The target is a DUF6455 domain-containing protein from Rhodobacterales.

Target sequence: MTPLGDLRRHFLLVKGMAKATDTDVEGAYAAGRLDQDEWAEMVRACRGCQWTKGCEAWLDGGQGAAVAPKPCCNRARLAMVRLEEELAG

Starting nanobody, numbered sequentially along the chain: QVQLVESGGGLVQAGGSLRLSCAASGFTGIVWRMEWYRQAPGKEREGVASIRRRGHGTRYADSVKGRFTISRDNAKNTVYLQMNSLKPEDTAVYYCNVKALTSAYGDKNYWGQGTQVTVSA

Structure prediction before any mutation:
Amino acid sequence: MTPLGDLRRHFLLVKGMAKATDTDVEGAYAAGRLDQDEWAEMVRACRGCQWTKGCEAWLDGGQGAAVAPKPCCNRARLAMVRLEEELAG
Amino acid sequence: QVQLVESGGGLVQAGGSLRLSCAASGFTGIVWRMEWYRQAPGKEREGVASIRRRGHGTRYADSVKGRFTISRDNAKNTVYLQMNSLKPEDTAVYYCNVKALTSAYGDKNYWGQGTQVTVSA
Repeated sequence: MTPLGDLRRHFLLVKGMAKATDTDVEGAYAAGRLDQDEWAEMVRACRGCQWTKGCEAWLDGGQGAAVAPKPCCNRARLAMVRLEEELAG
Repeated sequence: QVQLVESGGGLVQAGGSLRLSCAASGFTGIVWRMEWYRQAPGKEREGVASIRRRGHGTRYADSVKGRFTISRDNAKNTVYLQMNSLKPEDTAVYYCNVKALTSAYGDKNYWGQGTQVTVSA
């Protein structure tokens, strides 16, 4: 089992992936659709990810996408945040 | 190189309208948010309106809700601010802000030079 990755590094990667996939995690948190525990779990999932270098390379490519790439540990959660925003509004 | 070109400012009487434009070019990475800010003399710069890359999540300062509308043209990488029912209190320099994810860890803010909006009583 690999130790968890650096907190600050993975916090930034989660935020970058959200930006790259048009996912407003900060707004979801402010609106109560994403709570503190869920936010912490997104970061924790990313810290345990075995695809960190792939994530960095994908984000460095500068393309973005409508959905996160399949290896992203937060793919499903990011999709749910986008869906919940659409339904709320 | 990154360029933000603002236009549409000017002098207008209260109750009038103006449309600001900000054309963004020279970016690498993902422009994920475009915003308008304003700064009146002797005051701190304040956020006016915000829009995300895909057109979702428009946000407005309470003081401009119902009067101002932000929109964007992704093909031109241009953001607009339609300002209606202008009040003297809207007098300020209006600044375009573009937020871009330029690498896995590199999130950058780019600012325009500002355009003056003056609303006379």

All structures and binding effects here come from computer modelling, not from measurement.

The first design makes the swap A104Q in the binder's CDR3, and predicted affinity falls. A104 rests against target E56 and L59, with its backbone hydrogen-bonded to D60, whereas glutamine makes no lasting contact. The neighbouring binder residue Y105 also loses its hydrogen bonds to target R9 and E56. The longer side chain probably does not fit this arrangement of the loop. The starting sequence remains the baseline, the best design so far.

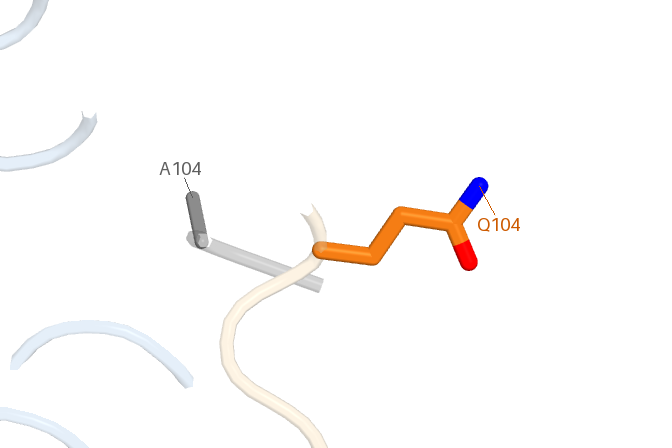
A104Q, with the old binder laid onto the new pose and no target residue near enough to draw; close-ups show the old side chain in gray, the new in orange and any target residues in blue. Only one of the repeated predictions is pictured each time, with dashes for its possible hydrogen bonds; the description keeps to bonds found in a majority of the models.

Next come G29N and I30L in CDR1, together with I51V in CDR2. The result is a predicted gain. N29 brushes target D60 and G62, where glycine had no stable contact. L30 keeps isoleucine's place against target A20, G62 and G64 but leaves Q63, and position 51 stays off the target. Elsewhere, binder L101 reaches A20 and S103 settles against E56, while A104 leaves E56 and L59 and R33 loses its salt bridge to D24. Binder R54 also comes near target R82, a like charge. This design alone cannot apportion the credit, and all three swaps enter the baseline.

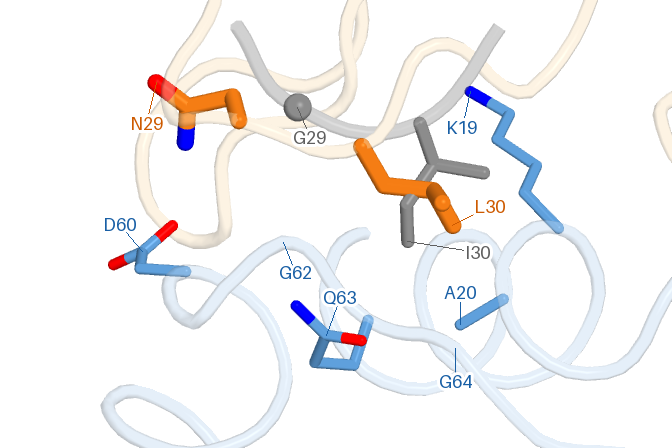
I30L and G29N beside target K19, A20, D60, G62, Q63 and G64.

Combining R53G and R54Y in CDR2 with L101M in CDR3 lowers predicted affinity. Position 53 trades a hydrogen bond to the backbone of target A20 for one from its own backbone to D22. Y54 keeps contact with D22, spreads over target G64, A65 and A66, and hydrogen-bonds to that loop's backbone. M101 retains G16 and K19 but loses A20. The binder shifts, breaking its R52 salt bridge to D22 and drawing S103 away from E56 and L59. New contacts in one place can evidently come with losses in another, though no single swap can be blamed.

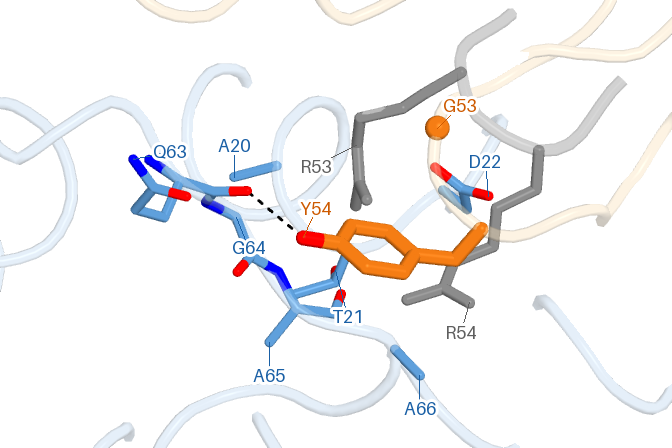
R54Y and R53G with target A20, T21, D22 and Q63 to A66.

With L30F, R54S and T102V, one in each CDR, the predicted loss is large. F30 lies against target K19, A20, Q63 and G64 and forms a backbone hydrogen bond with G62. S54 hydrogen-bonds to D22, and V102 loses threonine's faint contact with D60. Again the binder moves: R53 lets go of the A20 backbone, and A104 replaces S103 against E56 and L59. The bulky ring at position 30 may drive the shift, but it is not tested alone.

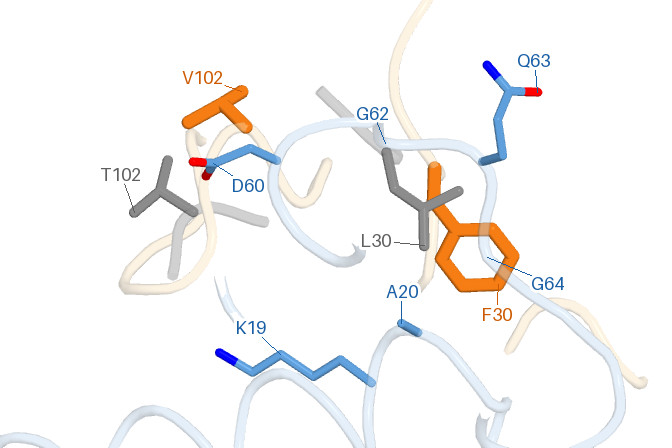
L30F and T102V with target K19, A20, D60, G62, Q63 and G64.

The CDR3 swap K108R leaves predicted affinity essentially unchanged. Neither residue makes a lasting contact with the target, and both are positive, so the interface has little to register. The baseline keeps K108.

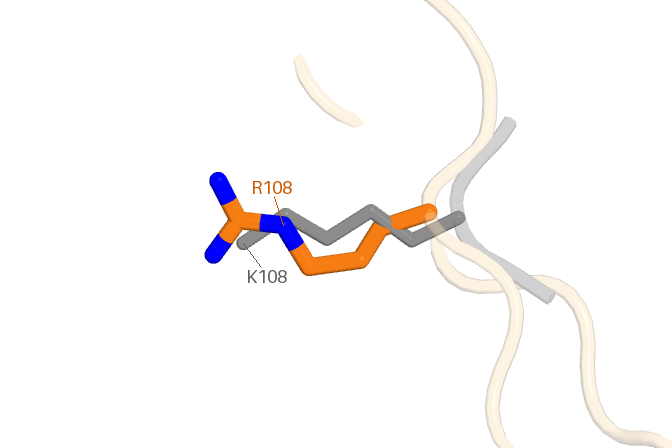
K108R, with no target residue close enough to draw.

R54K, in CDR2, also makes no appreciable difference to predicted affinity. Lysine lies against target D22 as arginine does, and the close approach to the positive target R82 disappears. That suggests the like-charge pairing costs little and that arginine's guanidinium group is not needed here. R54 stays.

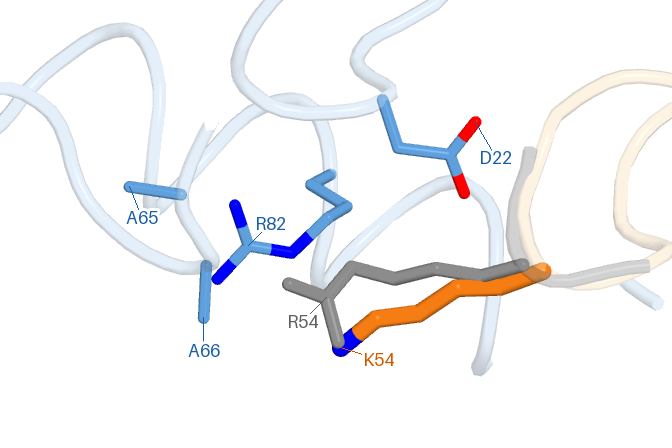
R54K with target D22, A65, A66 and R82.

L30I returns this CDR1 position to its starting residue, and predicted affinity falls sharply. Isoleucine touches target A20, G62 and G64, as leucine does, and adds Q63, yet binder S103 loses its contact with E56. The two side chains are isomers, with isoleucine branching nearer the backbone, so shape is the likely cause, although the contacts hardly explain the size of the loss. With N29 and V51 held constant, this comparison shows that the prediction clearly prefers leucine.

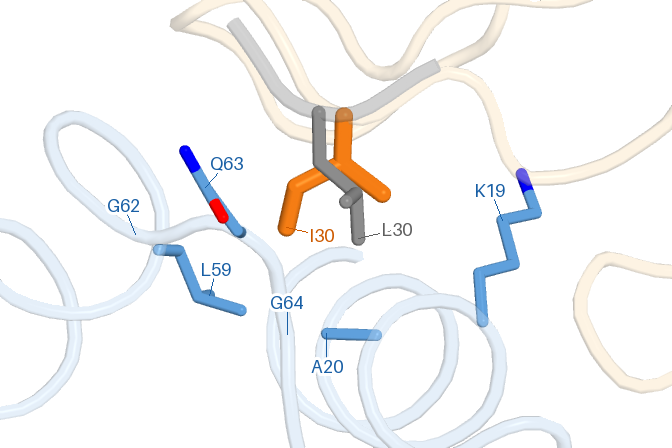
L30I with target K19, A20, L59, G62, Q63 and G64.

The swap S103K in CDR3 gives a predicted loss. S103 nestles against target E56 and L59 and hydrogen-bonds to D60 through both its backbone and its hydroxyl. Lysine might seem a natural partner for these acidic residues, but it holds none of the contacts. Binder Y105 moves onto L12, L13 and the E56 backbone, while L101 loses A20. The site appears to suit a short polar group better than a long, charged one.

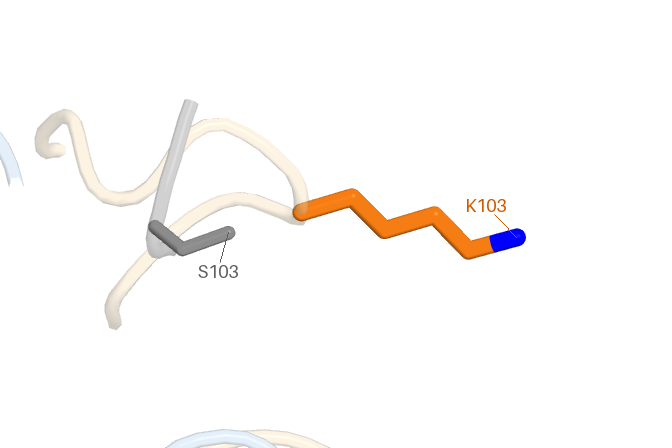
S103K, with the old binder laid onto the new pose and no target residue near enough to draw.

Predicted affinity drops steeply when T28G is made in CDR1. T28 only skims target D60, G61 and G62, and glycine gains a backbone hydrogen bond to Q63. The other changes are in CDR3: L101 loses target G16, S103 loses E56, and A104 moves onto E56, L59 and D60. Threonine restricts the backbone far more than glycine does, so it may help hold CDR1, and indirectly CDR3, in position.

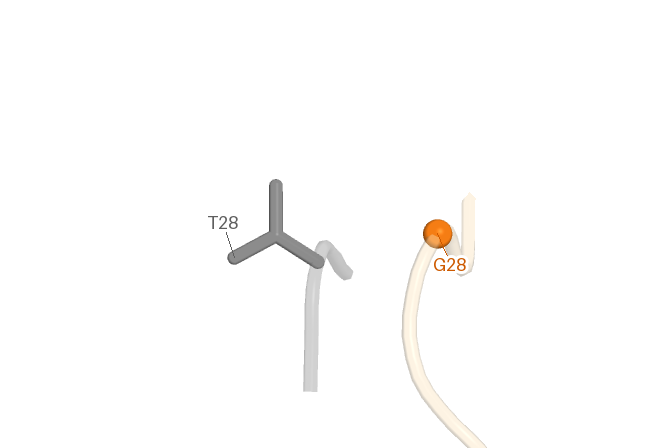
T28G, with no target residue within drawing range.

After R53F in CDR2, predicted affinity is about level with the baseline. Arginine's hydrogen bond to the backbone of target A20 gives way to a ring lying against A20, D22 and G64. Binder R52 also settles against D22, and R54 leaves the vicinity of R82. The added surface contact may simply offset the lost bond. R53 is retained.

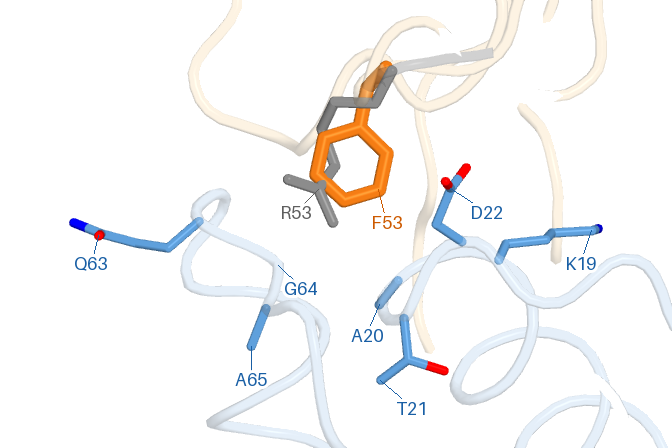
R53F with target K19 to D22 and Q63 to A65.

Y105E, in CDR3, raises predicted affinity. In the current baseline, tyrosine only grazes target L12, having lost the closer contacts it made in the starting design, and glutamate does no more. The contacts therefore do not explain the gain. Possibly a charged, water-loving side chain suits this position better than a ring with little to lie against. E105 joins the baseline.

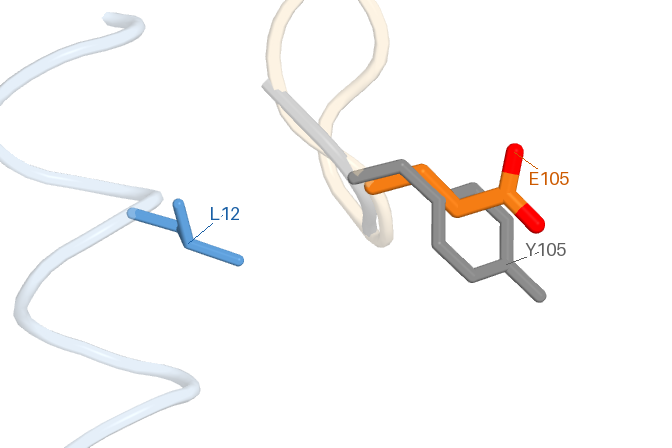
Y105E beside target L12.

With R54I in CDR2, predicted affinity holds steady. Isoleucine lies against target D22 just as arginine does, and the backbone of binder R53 gains a hydrogen bond to D22. Since arginine, lysine and isoleucine all perform about equally, position 54 seems to supply contact surface and to need no positive charge, even beside an aspartate. The baseline is unchanged.

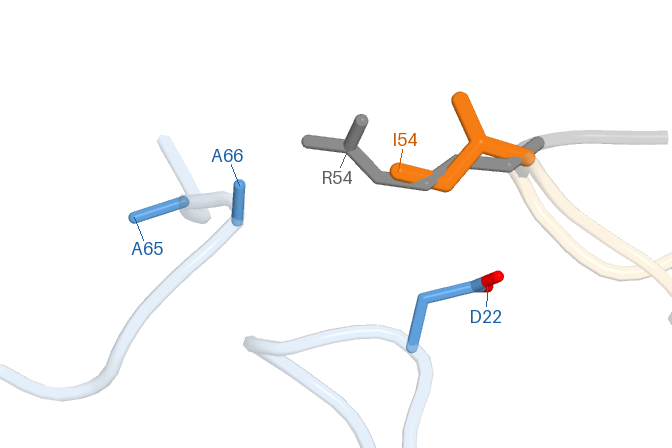
R54I with target D22, A65 and A66.

The next design combines L30S, R52S and S103G, one per CDR, and the outcome is a large predicted loss. No reliable binding arrangement emerges, so the new contacts cannot be described. The swaps remove the leucine against target A20, G62 and G64, the arginine that forms salt bridges with D22 and E85, and the hydroxyl that bonds to D60. Trimming all three side chains probably takes away too much support at once, but their separate effects are unknown.

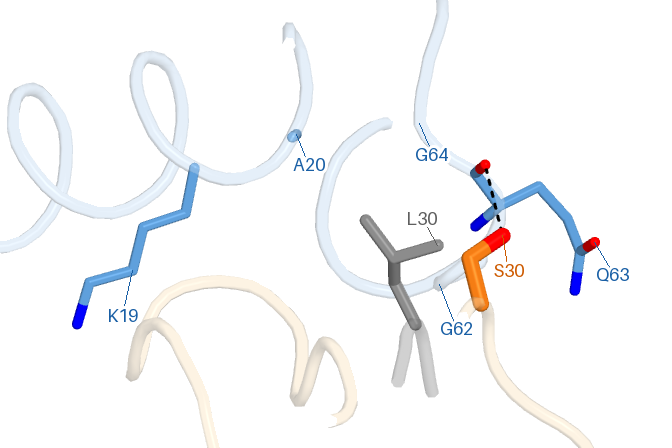
L30S with target K19, A20, G62, Q63 and G64.

L101F in CDR3 brings a steep fall in predicted affinity. Leucine sits against G16, K19 and A20 on a target helix, where the small glycine and alanine leave room for it. Phenylalanine keeps G16 and K19 but leaves A20, reaching L12 and L59 instead. Binder L30 gains K19 and loses G64, R53 bonds to the Q63 backbone, and R52 loses both its D22 salt bridge and its contact with D24. The ring seems too bulky to fit without disturbing the other loops.

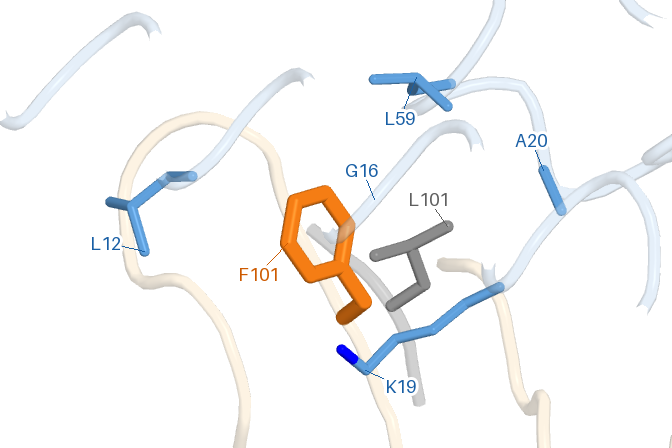
L101F with target L12, G16, K19, A20 and L59.

For R52M in CDR2, predicted affinity rises. Arginine forms salt bridges with target D22 and E85 and touches D24. Methionine gives up the salt bridges and lies along D22, T23 and D24. Meanwhile, the backbones of binder R53 and H56 gain hydrogen bonds to D22, and H56 comes against target R82. A flexible, uncharged side chain may let CDR2 settle around D22, with backbone bonds replacing a charge pair. Exposed salt bridges often contribute less than they appear to, because water competes for both partners. M52 is carried into the baseline.

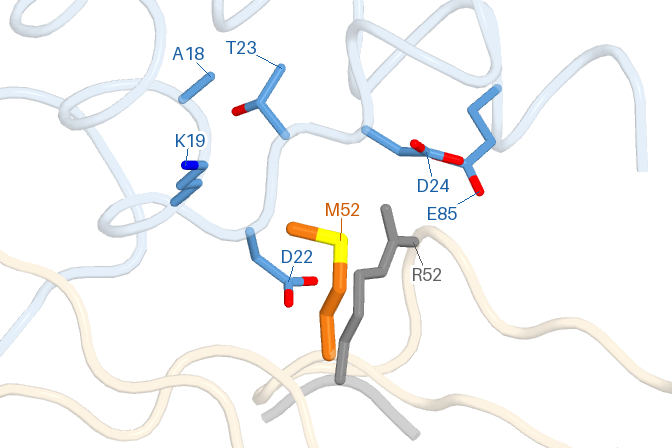
R52M with target A18, K19, D22, T23, D24 and E85.

T28S in CDR1, made along with R53Y and G55S in CDR2, produces a large predicted loss. S28 still skims target D60 and G62 but no longer G61. Y53 has only faint contact with D22 and Q63 and lacks arginine's backbone bond to D22. S55 presses against D22 and hydrogen-bonds to it, where glycine was only just in contact. However, binder H56 loses its backbone bond to D22, M52 loses T23, and L30 loses G64. The fit around D22 appears easily disturbed, though the swap at 28 could also contribute.

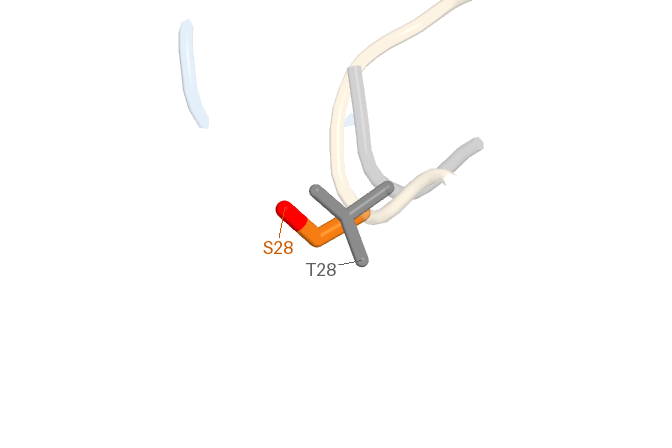
T28S, with no target residue near enough to show.

When R54N in CDR2 is combined with G106P and D107L in CDR3, predicted affinity falls far below the baseline, and the complex cannot be modelled with confidence. Beforehand, R54 lies against target D22 and A66 with a backbone bond to D22, G106 grazes L12, and D107 forms a salt bridge with K19. Leucine cannot make that salt bridge, and proline restricts a backbone that glycine left flexible. Given the earlier tolerance at position 54, the CDR3 swaps are plausible causes, but none of the three is isolated.

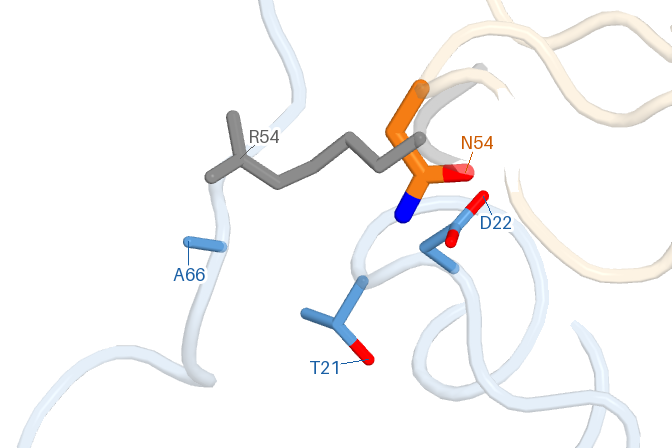
R54N laid onto the earlier design's pose, with target T21, D22 and A66.

A104F in CDR3 has little effect on predicted affinity. Alanine now only brushes target R8 and L12, and phenylalanine brushes L12 and D60. Glutamine gave a predicted loss here in the starting design, when A104 held the site at E56, L59 and D60. With S103 now in that site, position 104 seems to have room for a larger residue. The baseline keeps alanine.

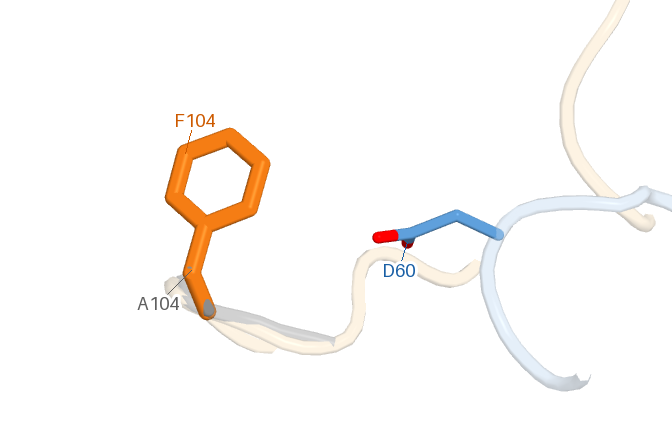
A104F beside target D60.

The best design overall carries G29N, I30L, I51V, R52M and Y105E. Its predicted affinity is far above that of the starting nanobody, and its interface is modelled with confidence.

Final sequence: QVQLVESGGGLVQAGGSLRLSCAASGFTNLVWRMEWYRQAPGKEREGVASVMRRGHGTRYADSVKGRFTISRDNAKNTVYLQMNSLKPEDTAVYYCNVKALTSAEGDKNYWGQGTQVTVSA

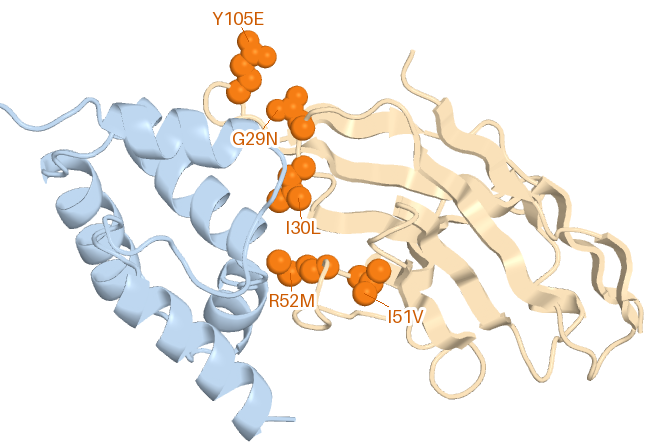
The final complex, with the target in pale blue, the binder in pale orange and the side chains that differ from the start as orange spheres.

Against target G16, A20, G62 and G64, the predictions favor medium-sized hydrophobic side chains of a particular shape: leucine at binder positions 30 and 101. Beside them, binder W32 lies against target K19 and D107 forms a salt bridge with it, though neither is tested alone. At target E56, L59 and D60, the predictions favor the small hydrogen-bonding S103 over lysine.

Along target D22 to D24, they favor uncharged methionine over arginine at binder position 52, with the backbones of 53, 54 and 56 hydrogen-bonding to D22. Binder H56 also contacts R82 and bonds to E85 and E86, the G57 backbone bonds to E85, and R59 pairs with D24. At the margins, threonine is preferred to glycine at 28 and glutamate to tyrosine at 105. Positions 53, 54 and 108 tolerate the single swaps tried, as does 104 with S103 holding the D60 site.

The changes to avoid, by these predictions, are isoleucine at 30, phenylalanine at 101, lysine at 103, glycine at 28, and trimming several contact residues together. Acidic patches on this target do not necessarily call for positive side chains, and the favored designs are those in which all three loops stay seated at once.